# Swaps in a minibinder against a MADF domain

The target is a MADF domain-containing protein from Endopterygota.

Target sequence: MMWSGEQLLELISLYQENPVIWDPKNPHYFKKNLKNDAWSNIAHSLERDVEECKNKMISLLASHRREKGKVKKSHSSGRGGDETYKSTWFAYKALAFLGDRNNPRKRRNTEVTALN

Starting binder: PPLSPAEREREARLRFQIMYLYVTAKSLIYYHPSEDERRLFARYRRRIRAREEPEQLARDLIRDLRRLFAAHGLGDEIEEAVREIFSQ

A model of the two together, with the target as the first chain:
């Protein structure tokens, strides 16, 4: 079944909301039943088959890995001027939460005082 | 009256851009979002799923993300995302 760009982004959003599937730091990461439950919830929300959602996400993750590899290579091989590769793939920024699972961003709420 | 094919395509592109900004903003926060950030994302999830009028929805989302993210030290990141997504 065909996926629109909006539907692909919705899949990415639902996946991000279920860290049990993708985050090794999640306390339930190794619990197969909880991963299966998360996938069932994603598929239900999209009104699609579970295997279709899994396969599409596998494809998106593979594409992200290839784009990230291009970015990484541009840092080690590029010379002169503006040599850094910037991905034009629409989902690259949407998957940024995966980009540095070893070095999570520290920036969250740096100020909470404006509530008064 | 029903939208023309060109108008439908323009609306679809704008809805894609809205979803892309929404998901990208969520991706900028991956541990312990603030309560304000959680409420903003829940509100816009509902509005997107309700398929609210997309021009107003985009304006509101951009405004609210700029305000909240600037207050939380992510102003440069959200401006870059808005520029790249909506200047295409």
């Amino acid at each position: 079944m065909m996926w629109s760009g909006e539907q692909l982004l919705e899949l990415i959003s639902l996946y991000q909301e279920n860290p049990v599937i993708w985050d090794p730091k999640n306390p339930h990461y190794f619990k197969k039943n909880l991963k299966n439950d998360a996938w069932s919830n994603i598929a239900h929300s999209l009104e699609r088959d579970v295997e279709e959602c899994k396969n599409k996400m596998i494809s998106l993750l593979a594409s992200h890995r290839r784009e990230k590899g291009k970015v990484k290579k541009s840092h080690s091989s590029g010379r002169g001027g503006d040599e850094t590769y910037k991905s034009t793939w629409f989902a690259y920024k949407a998957l940024a939460f995966l980009g540095d699972r070893n070095n999570p961003r520290k920036r969250r709420n740096t100020e909470v005082t404006a509530l008064n | 009256p029903p939208l023309s094919p060109a108008e439908r395509e323009r609306e679809a592109r704008l809805r894609f851009q809205i979803m892309y900004l929404y998901v990208t903003a969520k991706s900028l926060i991956y541990y312990h979002p603030s309560e304000d950030e959680r409420r903003l994302f829940a509100r816009y999830r509902r509005r997107i799923r309700a398929r609210e009028e997309p021009e107003q929805l985009a304006r509101d989302l951009i405004r609210d993300l700029r305000r909240l993210f600037a207050a939380h030290g992510l102003g440069d990141e959200i401006e870059e995302a808005v520029r790249e997504i909506f200047s295409q």

All structures and binding outcomes here are computed predictions, not measurements.

## Glutamine in place of Tyr30

Q: Is this binder variant predicted to bind more tightly than the starting design?

A: No; predicted binding is weaker. The binder's Tyr30, in the loop after helix 1, rests against the target's Phe97 and Arg105. Glutamine makes no lasting contact, suggesting that the ring matters. The starting binder remains the working design.

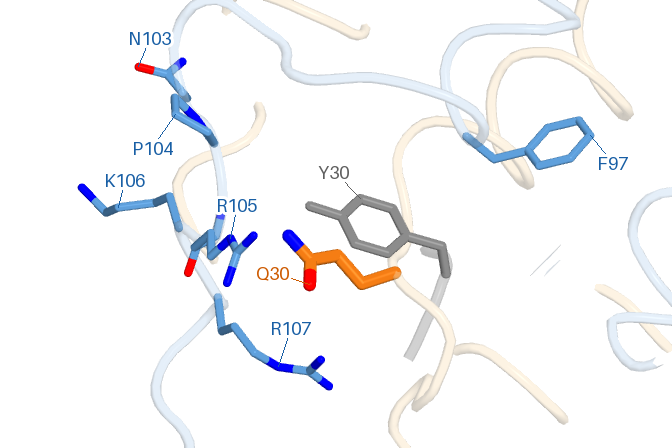
Glutamine in place of Tyr30 near the target's Phe97 and Arg105, with the old side chain gray, the new one orange and target residues blue. The close-ups each come from a single predicted structure, whose polar contacts are dashed; the text counts only contacts that most of the models share.

## Tryptophan in place of Leu28, leucine in place of Glu84

Q: Is the binder improved by these swaps?

A: It appears not; predicted binding worsens. Trp28 in helix 1 only grazes the target's Ala96. Leu84 in helix 4 still touches the target's Lys93 but, being uncharged, loses glutamate's salt bridge. The binder shifts, and both swaps are dropped.

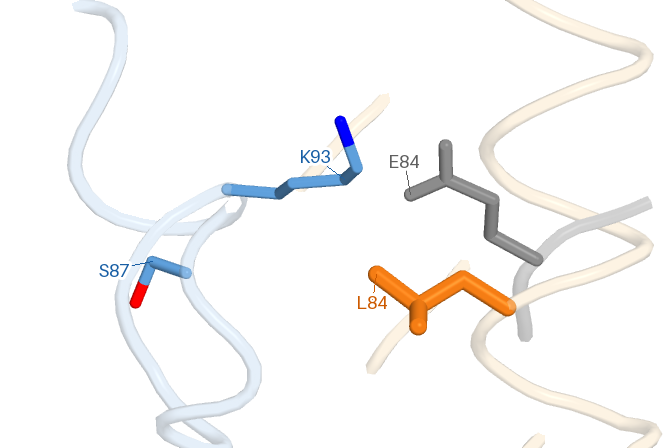
Leucine in place of Glu84 near the target's Ser87 and Lys93.

## Leucine in place of Tyr30

Q: Suppose this swap were present. Would the binder become poorer?

A: Yes, a poorer one is predicted. The binder shifts, and leucine merely brushes the target's Gln16 and Arg101, losing Phe97 and Arg105. Hydrophobicity alone seems insufficient, so tyrosine stays.

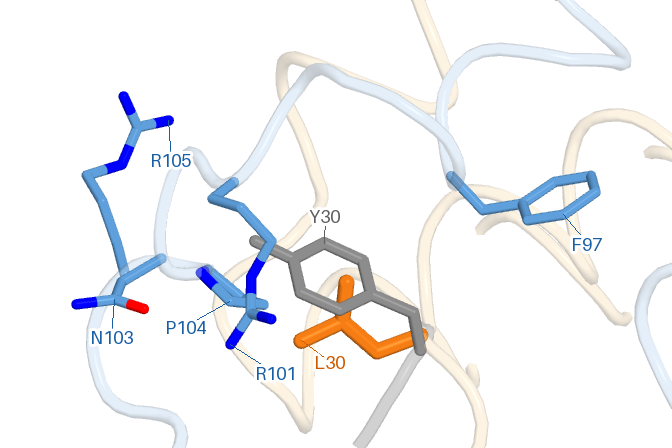
Leucine in place of Tyr30 near the target's Phe97, Arg101 and Arg105.

## Histidine in place of Met19, aspartate in place of Tyr20, tryptophan in place of Tyr31, serine in place of His72

Q: True or false: this variant would outperform the working design.

A: False; it is predicted to underperform badly, with no reliable placement on the target. In binder helix 1, Met19 and Tyr20 had covered the target's Leu9, and Tyr20 also Phe90. A charge beside these nonpolar residues may be costly, but no swap is isolated. None is kept.

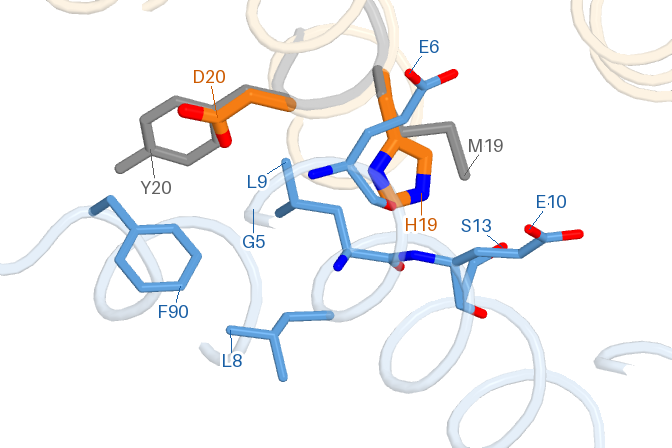
Aspartate in place of Tyr20 and histidine in place of Met19, laid onto the earlier pose near the target's Leu9 and Phe90.

## Glutamine in place of Tyr20, valine in place of Lys26, glycine in place of Leu28, aspartate in place of Glu80

Q: What do these swaps do to binding?

A: They impair predicted binding and are dropped. The binder's Gln20 keeps a hydrogen bond to the target's Phe90 backbone but packs only against Leu9. Val26 loses lysine's bonds to the target's Ser13 and Glu17, and the shorter Asp80 loses the salt bridge to its Lys93. Any of these could contribute.

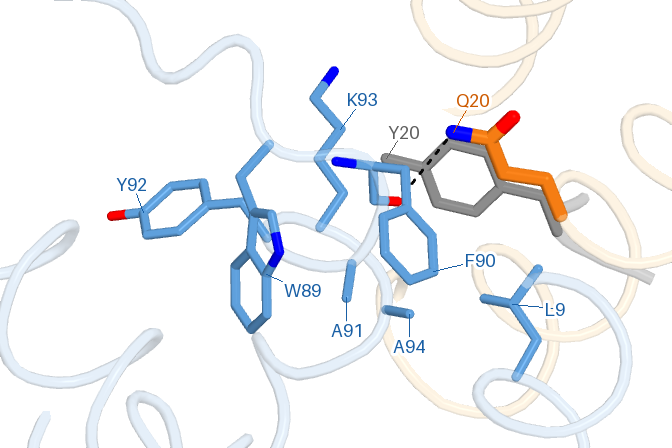
Glutamine in place of Tyr20 near the target's Leu9 and Phe90.

## Histidine in place of Tyr20, tyrosine in place of Thr24

Q: Does this pair raise binding?

A: It does in the model, giving a new working design. The binder's smaller His20 ring retains the target's Leu9, Phe90 and the backbone hydrogen bond. Tyr24, a helical turn along, meets the target's Lys93 as threonine did. The binder shifts, bringing its Tyr30 against the target's Gln16 and its Tyr31 against Arg101. Neither swap can be credited alone.

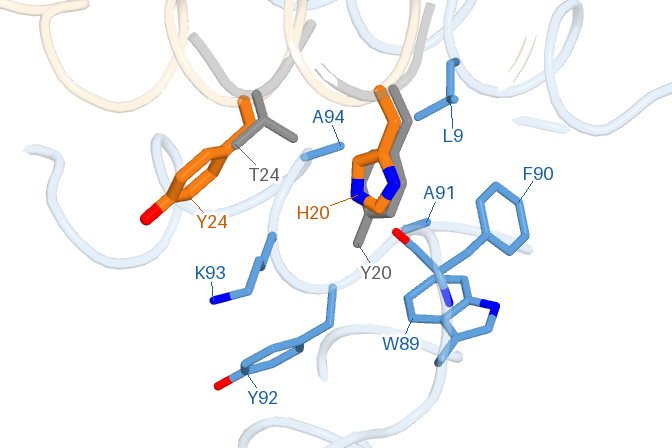
Histidine in place of Tyr20 and tyrosine in place of Thr24 near the target's Leu9, Phe90 and Lys93.

## Phenylalanine in place of Tyr24, glutamine in place of Glu77

Q: Does this variant bind more tightly than the working design?

A: No; modelled binding is weaker, and neither swap stays. The binder's Phe24 still lies against the target's Lys93, while Gln77 in helix 4 gives up a salt bridge to the target's Lys106. The lost charge is a possible cause.

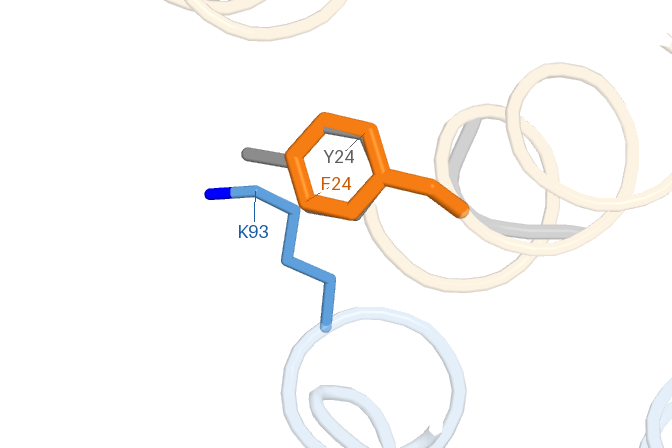
Phenylalanine in place of Tyr24 beside the target's Lys93.

## Aspartate in place of Lys26, alanine in place of Ser27

Q: Is the binder improved by these swaps?

A: It appears not; predicted binding worsens sharply, with no dependable pose. Late in binder helix 1, aspartate would face the target's like-charged Glu17, and alanine lacks the hydroxyl that bonded to the target's Phe97 backbone. Both are discarded.

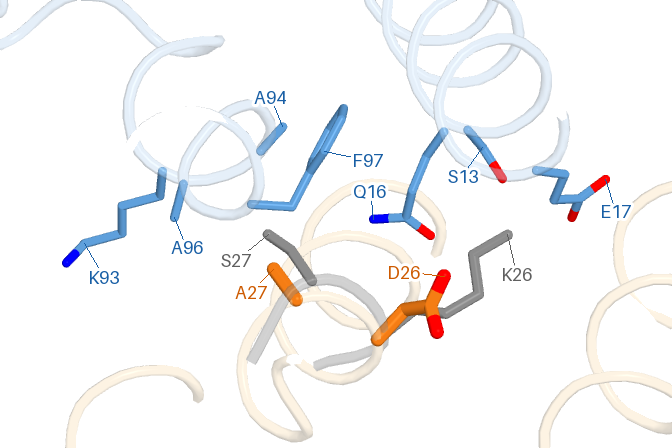
Aspartate in place of Lys26 and alanine in place of Ser27, laid onto the earlier pose near the target's Glu17 and Phe97.

## Glutamine in place of Arg15, valine in place of Tyr22, phenylalanine in place of Leu28, threonine in place of Ile48

Q: Suppose these swaps were present. Would the binder become poorer?

A: Yes, far poorer by prediction, so all are dropped. Binder positions 15, 22 and 48 had little or no target contact. Phe28 gains the target's Ala96 and Arg105, while neighboring Ser27 loses its hydrogen bond to the target's Phe97. These contacts do not clearly explain so large a fall.

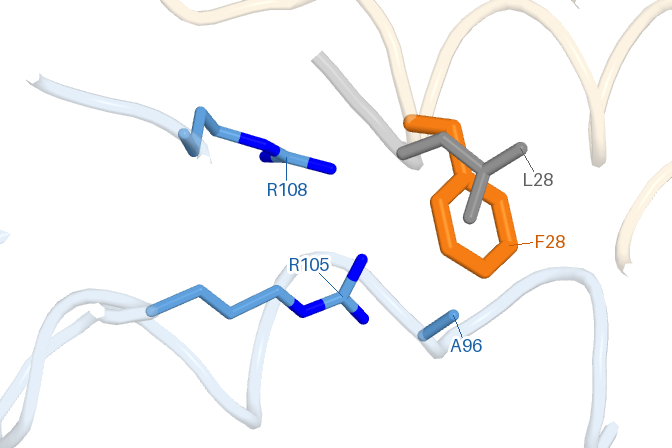
Phenylalanine in place of Leu28 near the target's Ala96 and Arg105.

## Lysine in place of Arg15, threonine in place of Tyr30, histidine in place of Glu37, glutamate in place of Arg45

Q: True or false: this variant would outperform the working design.

A: False; it is expected to underperform and is set aside. The binder's Thr30 keeps tyrosine's partners, but helix 2 loses salt bridges from position 37 to the target's Arg105 and from 45 to its Glu17. Glu45 may even repel that acid.

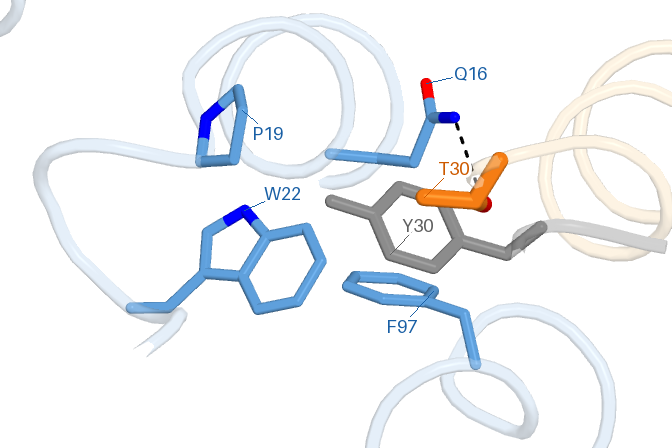
Threonine in place of Tyr30 near the target's Gln16, Trp22 and Phe97.

## Glutamine in place of Tyr30, alongside His20 and Tyr24

Q: What does this swap do to binding in the shifted pose?

A: It impairs predicted binding, so tyrosine stays. Glutamine keeps the target's Gln16, Trp22 and Phe97 and adds hydrogen bonding to Gln16, but the binder's Ser27 loses its bond to Phe97. An aromatic ring probably suits this aromatic patch better.

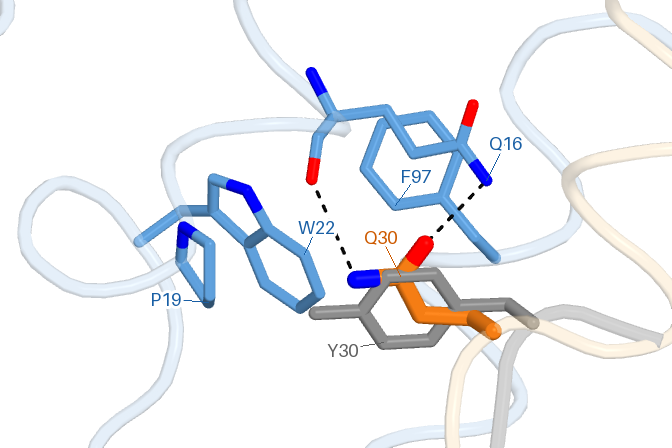
Glutamine in place of Tyr30 near the target's Gln16, Trp22 and Phe97.

## Glutamine in place of Tyr24

Q: Does this swap raise binding?

A: It does, by prediction, and joins the working design. Glutamine still lies against the target's Lys93. The binder's Glu80 regains its salt bridge to that lysine, and Ser27 bonds to the target's Ala94 backbone. A slimmer side chain may give these neighbors room.

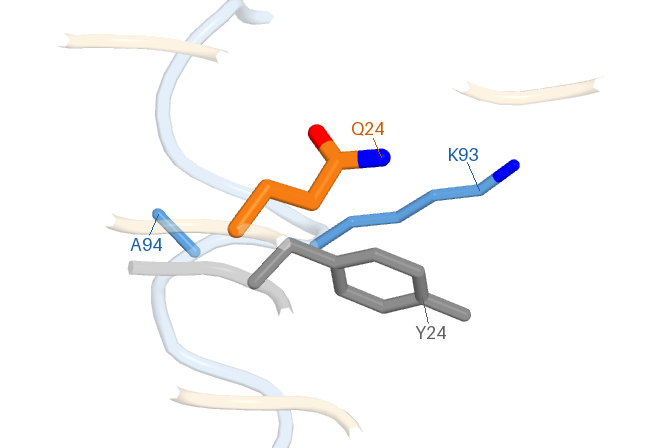
Glutamine in place of Tyr24 near the target's Lys93 and Ala94.

## Tryptophan in place of Ser27, leucine in place of Glu84

Q: Does this variant bind more tightly than the working design?

A: No; predicted binding is far weaker. The binder's Trp27 touches the target's Ala96 but forfeits serine's backbone hydrogen bonds to Ala94, Ala96 and Phe97, perhaps through sheer bulk. The binder's salt bridges to the target's Lys93 also vanish. Neither swap is kept.

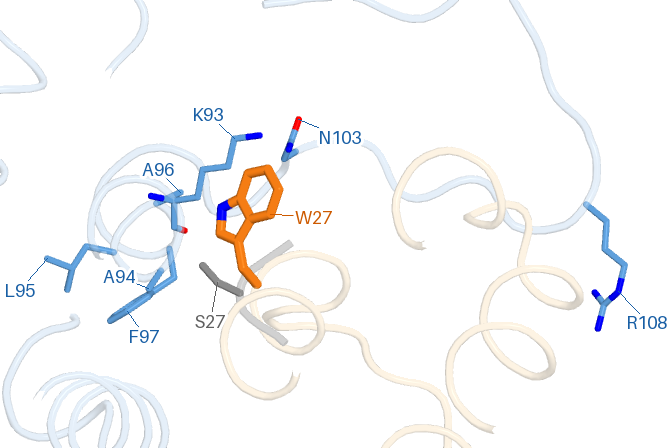
Tryptophan in place of Ser27 near the target's Ala94, Ala96 and Phe97.

## Leucine in place of Val23, threonine in place of Gln24, leucine in place of Lys26, arginine in place of Ala71

Q: Is the binder improved by these swaps?

A: It appears not; predicted binding worsens greatly, and no convincing complex forms. The binder's Leu23 might crowd the target's Leu9 and Ser13, where valine sat, and Leu26 cannot pair with the target's Glu17. The cause is unresolved, and all four are dropped.

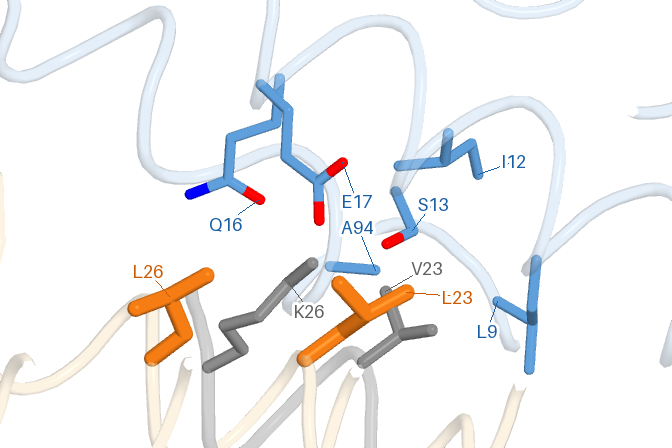
Leucine in place of both Val23 and Lys26 near the target's Leu9, Ser13 and Glu17.

## Alanine in place of Glu35

Q: Suppose this swap were present. Would the binder become poorer?

A: No, it is predicted to be about as good as before. Neither side chain at this helix 2 position engages the target. The working design is unchanged.

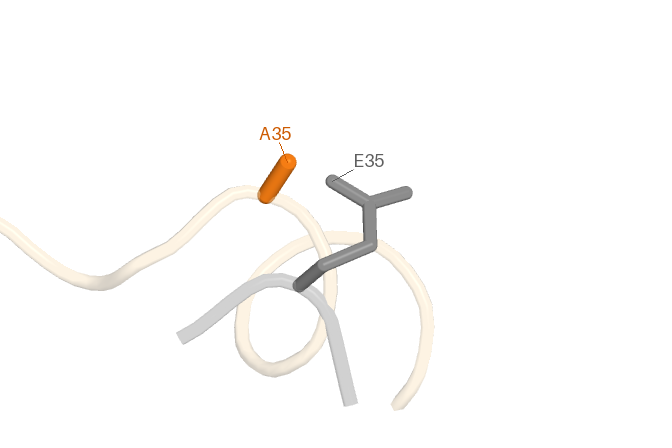
Alanine in place of Glu35, with no target residue close enough to be drawn.

## Arginine in place of Ile48

Q: True or false: this variant would outperform the working design.

A: False; it is predicted to underperform, so isoleucine stays. Arg48 in binder helix 2 forms a new salt bridge to the target's Glu10, but the binder's Arg51 loses its own to the target's Glu6. The trade seems not to pay.

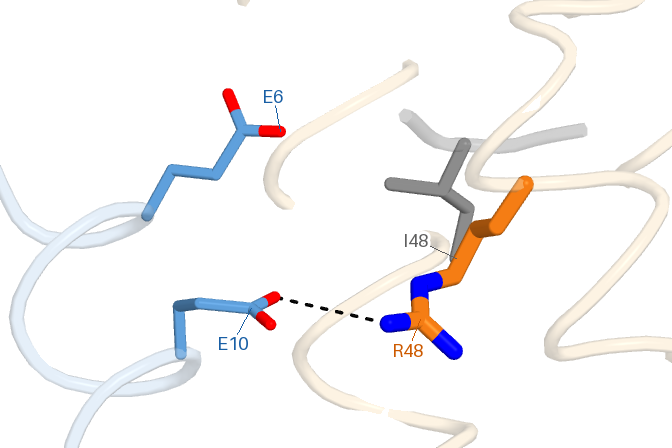
Arginine in place of Ile48 near the target's Glu6 and Glu10.

## Threonine in place of Gln24, tyrosine in place of His32, alanine in place of Glu35, glutamine in place of Glu37

Q: What do these swaps do to binding?

A: They enhance predicted binding, and all enter the working design. The binder's Thr24 keeps contact with the target's Lys93, which Glu80 now also packs against. The other swapped residues make no lasting target contact, so the gain has no clear structural explanation.

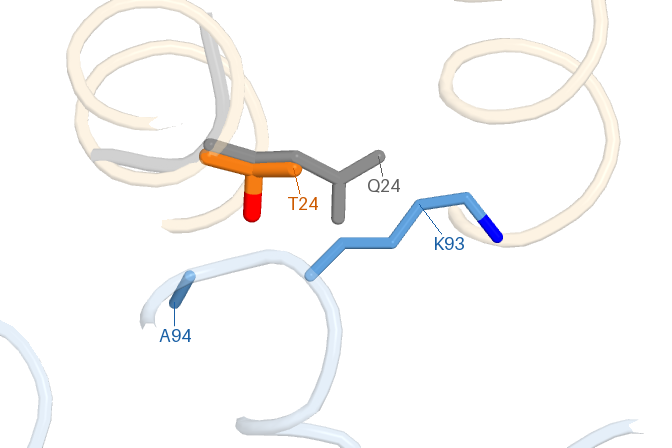
Threonine in place of Gln24 near the target's Lys93 and Ala94.

## Glutamine in place of Leu28

Q: Does this swap raise binding?

A: It doesn't; it lowers predicted binding and is dropped. The binder's Leu28 has come to rest against the target's Lys93, which glutamine only skims, and Tyr31 loses a hydrogen bond to the target's Phe97 backbone. Leucine may better match lysine's nonpolar stem.

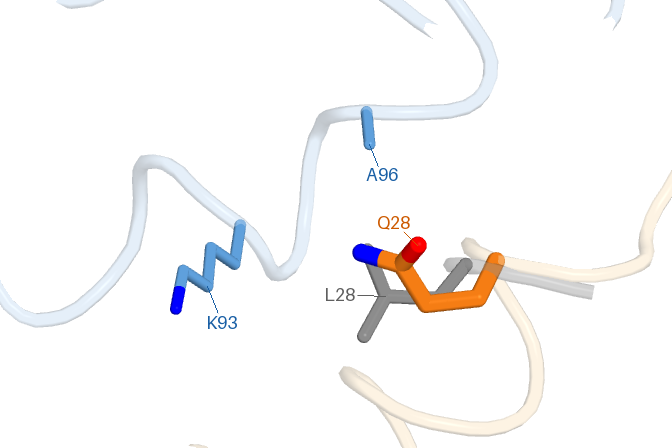
Glutamine in place of Leu28 near the target's Lys93 and Ala96.

## The final design

The best design carries His20, Tyr32, Ala35 and Gln37, with position 24 back to threonine. It is predicted to bind far better than the start, with a confidently modelled interface.

Final binder: PPLSPAEREREARLRFQIMHLYVTAKSLIYYYPSADQRRLFARYRRRIRAREEPEQLARDLIRDLRRLFAAHGLGDEIEEAVREIFSQ

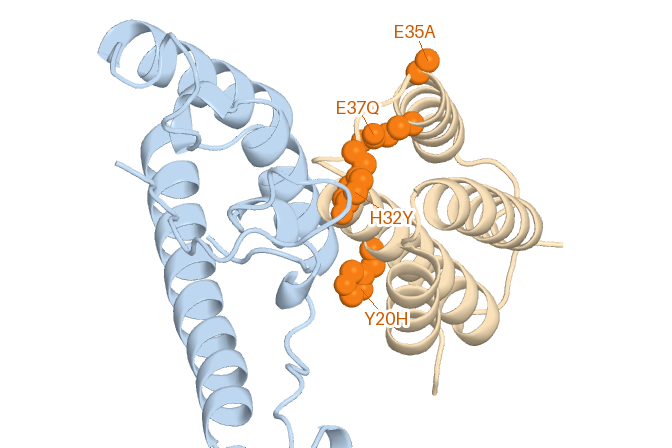
The final complex, with the target pale blue, the binder pale orange and side chains that differ from the start as orange spheres.

## What this target wants from a binder

Binder helix 1 carries most of the interface. The predictions favor nonpolar Phe16, Met19 and Val23 around the target's Leu9, with His20 hydrogen-bonding to its Phe90 backbone. They favor a positive Lys26 and Arg45 facing the target's Glu17, and a small hydroxyl, Ser27, against its backbone from Lys93 to Phe97.

The target's Lys93 is best met by a modest side chain at binder position 24, leucine at 28 and glutamates at 80 and 84. In the loop after helix 1, Tyr30 covers the target's Gln16, Trp22 and Phe97, while Tyr31 reaches Phe97 and Arg101.

The clearest swaps to avoid, each tested alone, are glutamine or leucine at 30, glutamine at 28 and arginine at 48. Combined swaps also caution against acids at 20, 26 or 45, losing the lysine at 26 or serine at 27, and removing the charge at 84.